Reading the contacts between a nanobody and a SnoaL-like protein

How can a few antibody loops grip a surface that mixes aromatic and aliphatic side chains with charges and exposed backbone? Nonpolar groups gain from burial, but polar groups stripped of water need new partners. That is the problem posed by this site on a SnoaL-like domain-containing protein from the Terrabacteria group.

The target: MTALDTITRYYDGCSTGDVELMVSTLDADVVHWFLAPNPGSAAVRGGEHLARYWRKVQAMIDARWVVDHCLAGDGEAVIEWTMYWTADGARVATRGAEWFTFSTDGLISEIRSYYQQRPETTELDGFPYAGRGYSVSG

The starting nanobody: QVQLVESGGGLVQAEGSLRLSCLVSGDIEAYLALGWYRQAPGKQREFVARILFFGYISYADSVRGRFTISKDNSKKTLYLQMGSLQPEDTAVYYCRLEDDDDYWGQGTQVTVSS

Modelled complex:
Amino acid sequence: MTALDTITRYYDGCSTGDVELMVSTLDADVVHWFLAPNPGSAAVRGGEHLARYWRKVQAMIDARWVVDHCLAGDGEAVIEWTMYWTADGARVATRGAEWFTFSTDGLISEIRSYYQQRPETTELDGFPYAGRGYSVSG
Amino acid sequence: QVQLVESGGGLVQAEGSLRLSCLVSGDIEAYLALGWYRQAPGKQREFVARILFFGYISYADSVRGRFTISKDNSKKTLYLQMGSLQPEDTAVYYCRLEDDDDYWGQGTQVTVSS
């Protein structure tokens, strides 16, 4: 199973709130880091904990994550993602990047999350998302 | 154990202002949201304002434009700046932390006189 296959299954789990699917992709001691100034927490630790965390996020804001681009090698991967979610009745997109590292068993062992948490914009200014094959709705 | 302690409530005249504080202490793990709720006499507790884990802020329609929620991570304190207060804002205001468990503060009374 490739790094992209594992990451895709992870985000499928996040998008559906499927705890068992997410846990199947996560090392038991996985750590998820948030970019400051994230008001939540510096890290979410543990595969079971992280899966339950995303299930609650998905239910709260109707979130779906799409992997738009992936580069992988040497036990690491980086992706660009788009999170589609509901804000006060409107569907919005947040774009970001995440770094992944993998255990020797091929499970996700660390996630470093990079996205802007400001209300103004979460997109590259002037970038032609649709023309470059990125998702534009979800 | 996570503990939430509200302060800053009191008696204020209509059109006045108050700032509520909620000190968050204890072993804080990842959480989904920090927010303010209120309960007026004879009514159900209702949502006022909330900051989600990724920074998105929501307000109840009844307070939008008059109240501002904010957080100071270095002081581990959640704030609610309340302006243009009206008698219908009279309530006990509660701080809430949402994660696997729900944590609530003891509440602080806000009374707005006409």
């Amino acid at each position: 199973m490739t790094a992209l296959d594992t990451i895709t299954r992870y985000y499928d789990g996040c998008s559906t709130g499927d705890v068992e699917l997410m846990v199947s992709t996560l090392d038991a001691d996985v750590v998820h880091w948030f970019l400051a100034p994230n008001p939540g927490s510096a890290a979410v630790r543990g595969g079971e904990h992280l899966a339950r965390y995303w299930r609650k996020v998905q239910a709260m804001i109707d979130a779906r994550w799409v992997v738009d681009h992936c580069l992988a090698g040497d036990g690491e991967a980086v992706i660009e993602w788009t999170m589609y979610w509901t804000a006060d009745g409107a569907r919005v997109a947040t774009r970001g990047a995440e770094w992944f590292t993998f255990s020797t068993d091929g499970l996700i062992s660390e996630i470093r999350s990079y996205y802007q948490q400001r209300p103004e914009t979460t997109e590259l200014d002037g970038f032609p998302y649709a023309g470059r094959g990125y998702s534009v709705s979800g | 154990q996570v503990q939430l302690v509200e302060s800053g409530g009191g008696l204020v005249q209509a059109e006045g202002s108050l700032r509520l504080s909620c000190l968050v202490s204890g072993d804080i793990e990842a959480y989904l949201a920090l927010g303010w709720y209120r309960q007026a006499p004879g009514k159900q507790r209702e949502f006022v304002a909330r900051i989600l884990f990724f920074g998105y802020i929501s307000y109840a329609d009844s307070v939008r434009g008059r109240f501002t929620i904010s957080k100071d991570n270095s002081k581990k304190t959640l704030y609610l700046q309340m302006g243009s207060l009206q008698p219908e804002d009279t309530a006990v205001y509660y701080c809430r932390l949402e994660d696997d468990d729900d944590y609530w503060g003891q509440g602080t009374q806000v009374t707005v006189s006409s």

All structures here are models, and all effects on binding are estimates that no experiment has tested. Numbering runs sequentially along each chain, without an antibody scheme. Mutations always belong to the binder, and each design is built on and compared with the baseline, the best design so far.

What do E29S, L32T and Y56T do together? In CDR1, E29 grazes target H49 and L32 lies against the target's helical Y53, K56, V57 and M60. In CDR2, Y56 rests on target W85 and A87 and hydrogen-bonds to D88.

Prediction: The design ranks worse. No reliable binding pose emerges, so contacts cannot explain the result, though both threonines offer less nonpolar surface than the residues they replace.

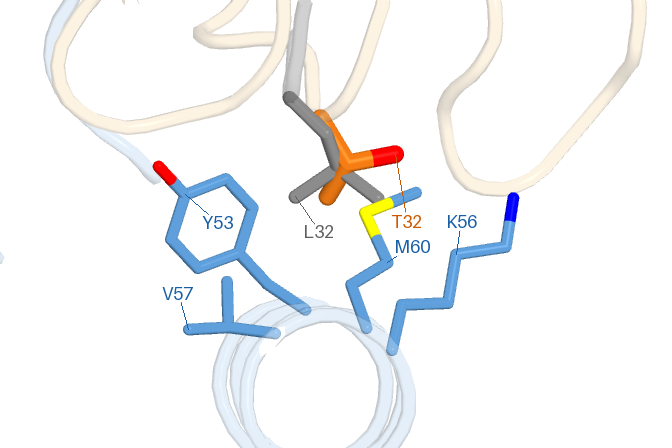
L32T beside target Y53, K56, V57 and M60, with the old side chain gray, the new one orange and the target blue. In every panel, a dashed line is a polar contact in that particular model; the text follows the consensus of the predictions, so the two can differ.

How about L32I with D101G? L32 covers that helical patch, while D101 in CDR3 only brushes target K56.

Prediction: Predicted affinity rises sharply, making this the baseline. I32 keeps leucine's partners, and a backbone hydrogen bond to target K56 shifts from binder D100 to G101. Isoleucine's branching may fit better, or glycine may relax the loop; the two cannot be separated.

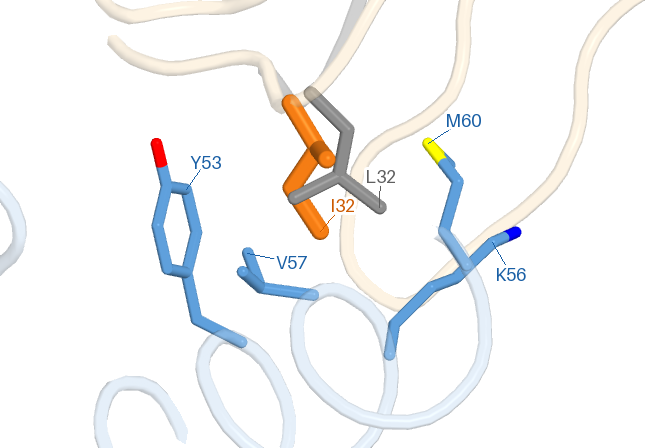
L32I among target Y53, K56, V57 and M60.

What follows from R50I, F53L and Y56H, all in CDR2? R50 has no lasting target contact. F53 nestles against target F34, W54 and V57, its backbone bonded to G40, and Y56 meets target W85, A87 and D88.

Prediction: The modelled interface deteriorates greatly. H56 preserves tyrosine's contacts and I50 makes none, but L53 reaches only target Y53 and V57. Losing the aromatic neighbours and backbone bond is a plausible cause.

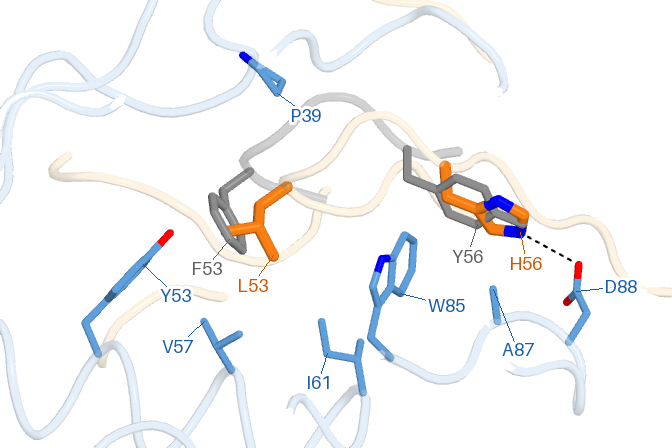
F53L and Y56H with target Y53, V57, W85, A87 and D88.

And F53K with D99N? F53 occupies its largely aromatic niche, and D99 in CDR3 makes a backbone hydrogen bond with target K56.

Prediction: This design is much less likely to bind, by the model. N99 keeps the bond, but K53 contacts only target Y53, and binder Y31 loses its backbone bond to that residue. A charged amine probably suits this nonpolar niche poorly.

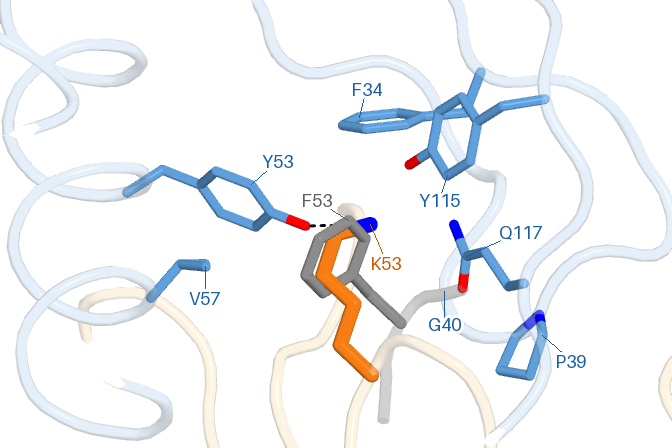
F53K near target F34, Y53, V57 and Y115.

Where do Y31F and D99S lead? Y31 in CDR1 lies over target P39 and G40, hydrogen-bonding to their backbone and, through its own backbone, to target Y53. D99 bonds to target K56.

Prediction: The modelled interface improves, and both mutations join the baseline. F31 gives up the bonds to the loop but keeps the packing and the bond to target Y53; S99 still bonds to K56. The hydroxyl appears dispensable, although the contacts do not explain the gain.

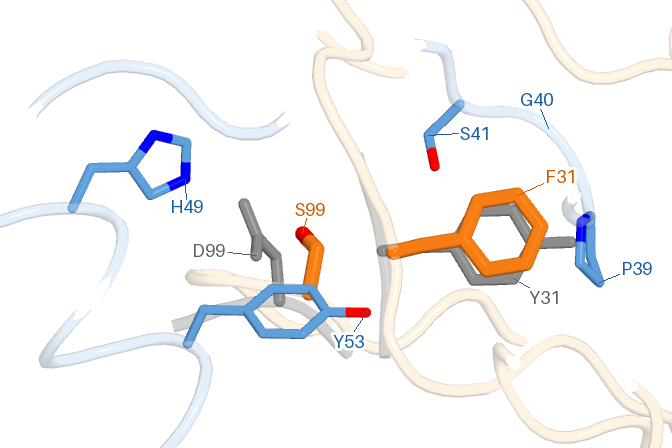
Y31F alongside target P39, G40 and Y53.

Suppose the mutations are I32Y and Y56V? I32 sits on the target helix, and Y56 spans target W85, A87 and D88.

Prediction: Predicted affinity falls steeply. Y32 keeps the same partners, but V56 retains only W85. Binder A33 and E98 lose target M60, and F53 loses target Y115. The larger ring may displace its neighbours while valine leaves surface uncovered.

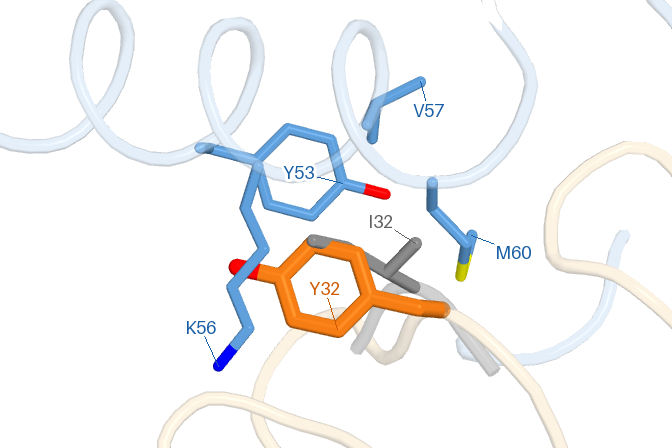
I32Y against target Y53, K56, V57 and M60.

What if I32Y comes with F53A and E98M? I32 contacts the helix, F53 now touches target F34, W54, V57 and Y115, and E98 in CDR3 leans on target M60.

Prediction: It ranks far worse. A53 merely skims target Y53 and V57, Y32 loses target Y53, and M98 stays on M60. Removing the phenyl ring likely leaves a cavity, though Y32 may contribute too.

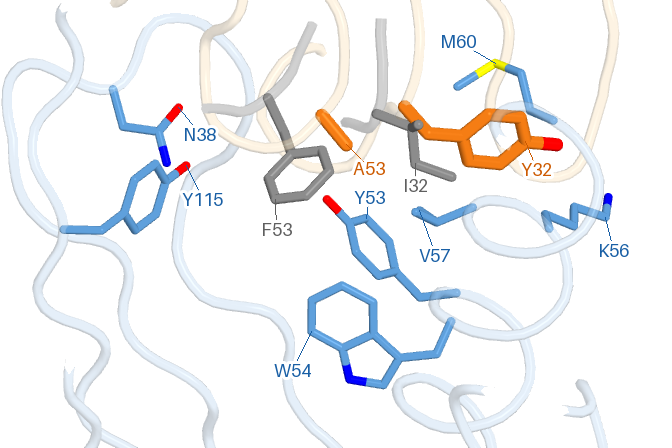
F53A and I32Y amid target Y53, W54, V57, M60 and Y115.

How do I32V and Y56V compare with the baseline? They shorten the side chain on the target helix and the one covering target W85, A87 and D88.

Prediction: Binding is less likely, by the model. V32 keeps all its helical partners; V56 touches target W85 and P119 but loses A87 and D88. The setback is milder than with I32Y and the same Y56V, suggesting that position 32 accepts valine more readily than tyrosine.

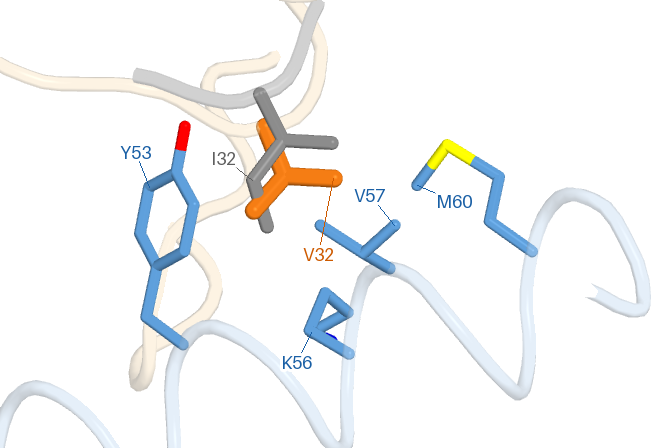
I32V facing target Y53, K56, V57 and M60.

What comes of R50I with Y56N? R50 just reaches target M60, while Y56 lies across target W85 and A87, bonded to D88.

Prediction: Modelled affinity falls a long way. I50 has no stable contact, and N56 holds only W85. An amide can hydrogen-bond, but apparently lacks the reach and flat surface that this spot takes from tyrosine.

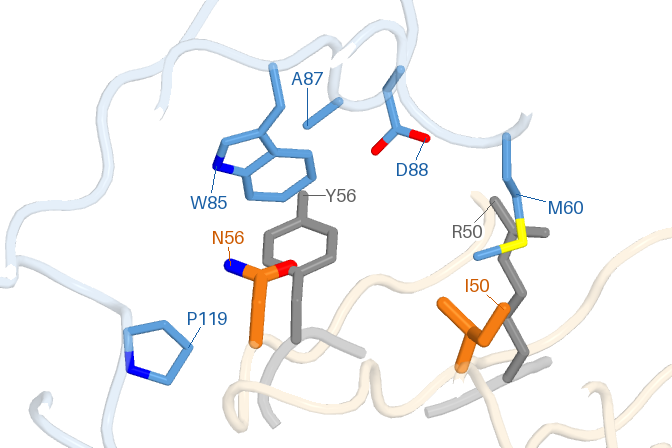
Y56N and R50I near target M60, W85, A87 and D88.

Now what about F31Y and E98L? F31 covers target P39 and G40, and E98 rests against target M60.

Prediction: The ranking is essentially unchanged, and the baseline stays. Y31 regains its hydrogen bond to the P39 backbone, and L98 keeps M60. Unless the effects cancel, either ring serves at 31, and position 98 needs no charge.

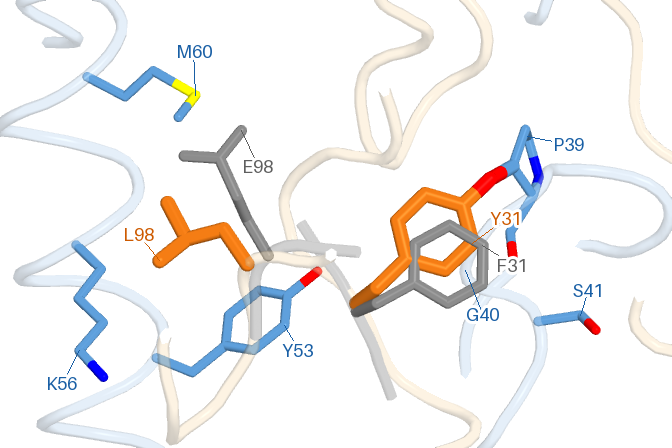
F31Y and E98L with target P39, G40 and M60.

What happens when F31Y accompanies F53N and S58R? F31 lies on the target loop, F53 fills its niche, and S58 in CDR2 grazes target D88.

Prediction: The modelled interface deteriorates badly. Y31 bonds to target P39 but loses target Y53, and R58 forms no salt bridge with D88. N53 trades its packing for a hydrogen bond to target Y53, probably a poor exchange for burying a ring.

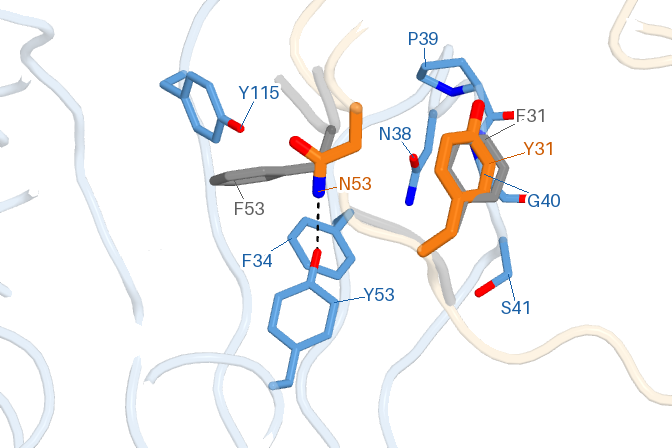
F53N and F31Y around target F34, P39, Y53 and Y115.

How do E29D, I32V and E98Y fare? In this baseline, E29 contacts and hydrogen-bonds to target H49, with a backbone bond to A42. I32 sits on the helix and E98 on target M60.

Prediction: Predicted affinity holds about level, so nothing is carried forward. D29 keeps only the H49 bond, V32 keeps its partners, and Y98 adds contact with target K56. Small gains and losses may offset each other.

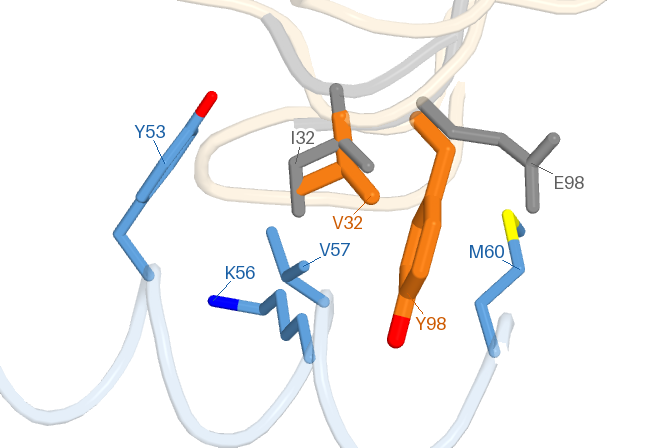
I32V and E98Y beside target Y53, K56, V57 and M60.

What is the effect of Y56L with S58D? Y56 engages target W85, A87 and D88, and S58 is at the fringe of D88.

Prediction: The pair ranks far worse. Neither new residue maintains target contact, and binder F53 loses target Y115. Hydrophobicity alone seems insufficient at 56, and D58 may also be repelled by target D88.

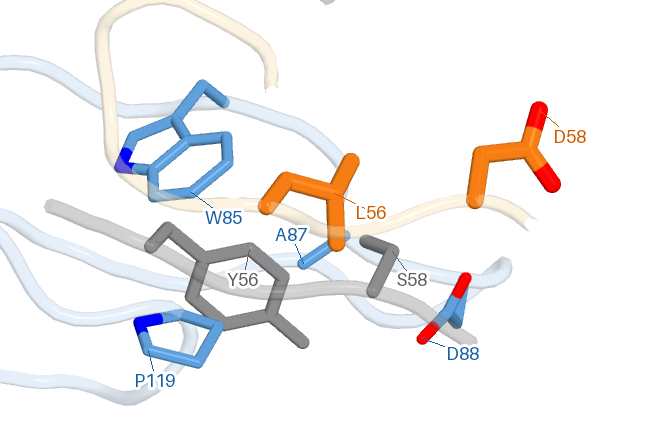
Y56L and S58D near target W85, A87 and D88.

And if the changes are E29Q and R50E? E29 bonds to target H49 and A42, while R50 only brushes target M60.

Prediction: By the model, binding becomes far less likely. Q29 loses its hydrogen bonds, E50 has no steady partner, and binder D100 loses its salt bridge to target R52. Reversing the charge at 50 might disturb the binder's own loops, but its share is unknown.

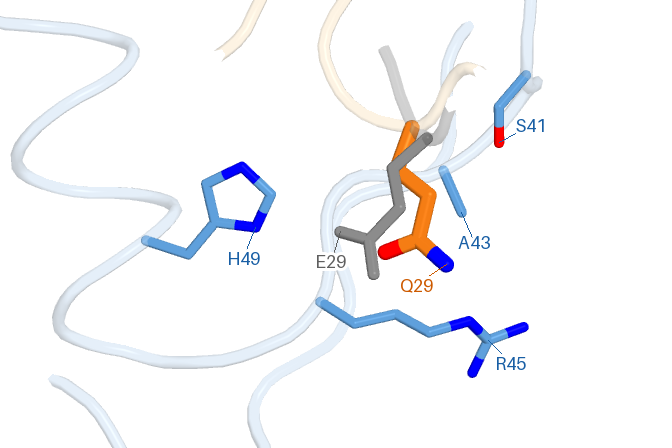
E29Q next to target S41, A43 and H49.

What do F31L and Y56N bring? Both replace rings, one over target P39 and G40, the other over target W85 and A87.

Prediction: There is a large fall in predicted affinity. L31 keeps target P39 and the backbone bond to Y53 but loses G40, and N56 again touches only W85. Both probably cover less surface than the rings did.

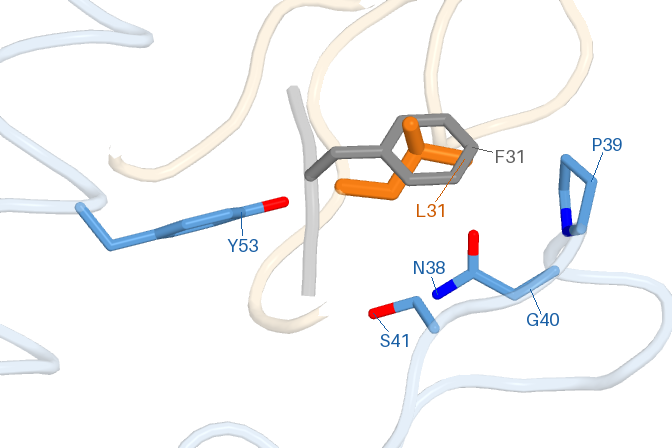
F31L by target P39, G40 and Y53.

Where does L52I with S99D stand? L52 in CDR2 lightly touches target P39, M60, I61 and W85, and S99 has a backbone bond with target K56.

Prediction: It ranks worse. D99 keeps the bond, I52 loses its slight contact with W85, and binder F53 loses target Y115. Branching next to F53 may shift the loop, or serine may simply suit 99 better.

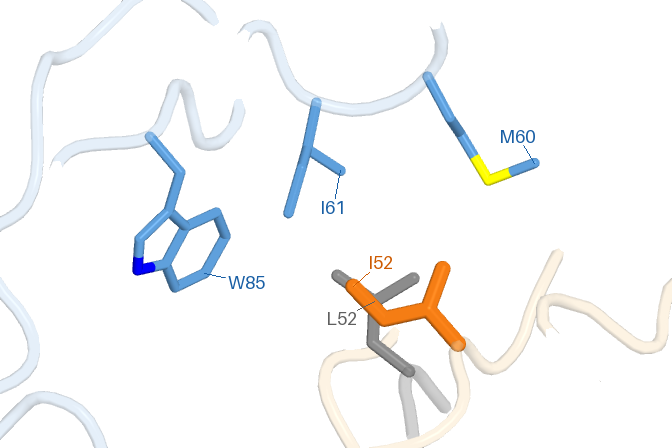
L52I among target M60, I61 and W85.

What about I28V, A30G and L34M in CDR1? A30 touches target Y53; I28 and L34 have no persistent target contact.

Prediction: Predicted affinity rises, and all three enter the baseline. G30 only skims target V44, H49 and Y53, while V28 and M34 still lack contacts. Binder N73 gains a hydrogen bond to target S41, and D100 gains one to H49 while losing its salt bridge to R52. The loops may be settling differently, but no single mutation can be credited.

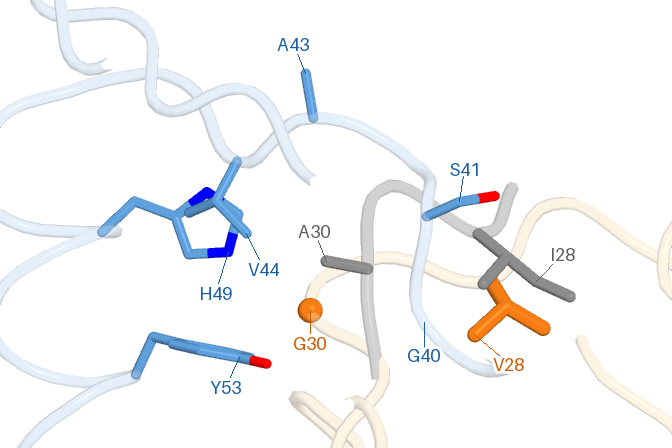
A30G and I28V near target V44, H49 and Y53.

How does the combination E29D, G30A and E98Y turn out? E29 now grazes target H49, G30 skims target V44, H49 and Y53, and E98 rests on target M60.

Prediction: The modelled interface deteriorates. D29 bonds to target H49, A30 meets A42 and Y98 adds K56, but binder D100 loses H49. Since E29D and E98Y appeared earlier in a neutral design, the restored methyl is a suspect, though the background differs.

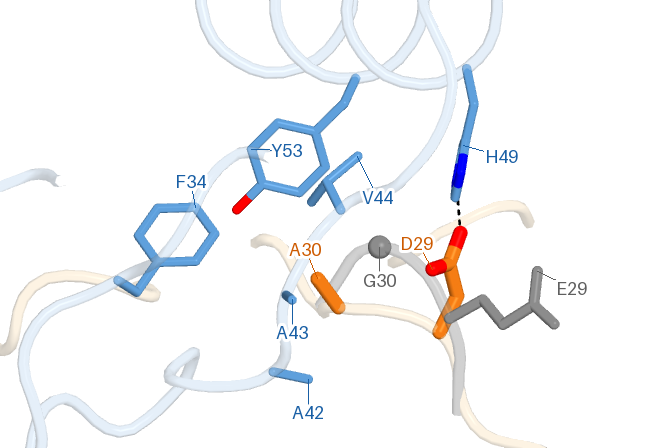
G30A and E29D beside target A42, V44, H49 and Y53.

The best design overall carries I28V, A30G, Y31F, L32I, L34M, D99S and D101G. It ranks far better than the start, with a confidently predicted interface.

The final nanobody: QVQLVESGGGLVQAEGSLRLSCLVSGDVEGFIAMGWYRQAPGKQREFVARILFFGYISYADSVRGRFTISKDNSKKTLYLQMGSLQPEDTAVYYCRLESDGDYWGQGTQVTVSS

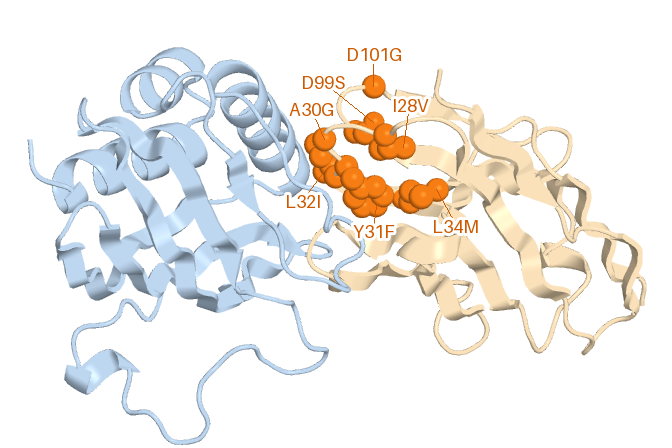
The final complex, target pale blue and binder pale orange, with side chains that differ from the start as orange spheres.

So what does this target want? The predictions favor an aromatic CDR2: F53 against target F34, W54, V57 and Y115; F54, never varied, against target M83, W85 and Y115; and Y56 over target W85 and A87. In CDR1 they favor phenylalanine or tyrosine at 31 over target P39 and G40, and a compact, branched hydrophobe at 32, preferably isoleucine, on the helix.

Around this core, binder K71 and N73 hydrogen-bond to the target's N38 to S41 loop, S99 to target K56 and D100 to target H49. Glycines at 30 and 101 accompany predicted gains, and position 98 appears tolerant.

The predictions argue against replacing F53 or Y56, putting tyrosine or threonine at 32, and removing R50 despite its scant contact. Every design doing so ranks worse, although each carries other mutations that may share the cost.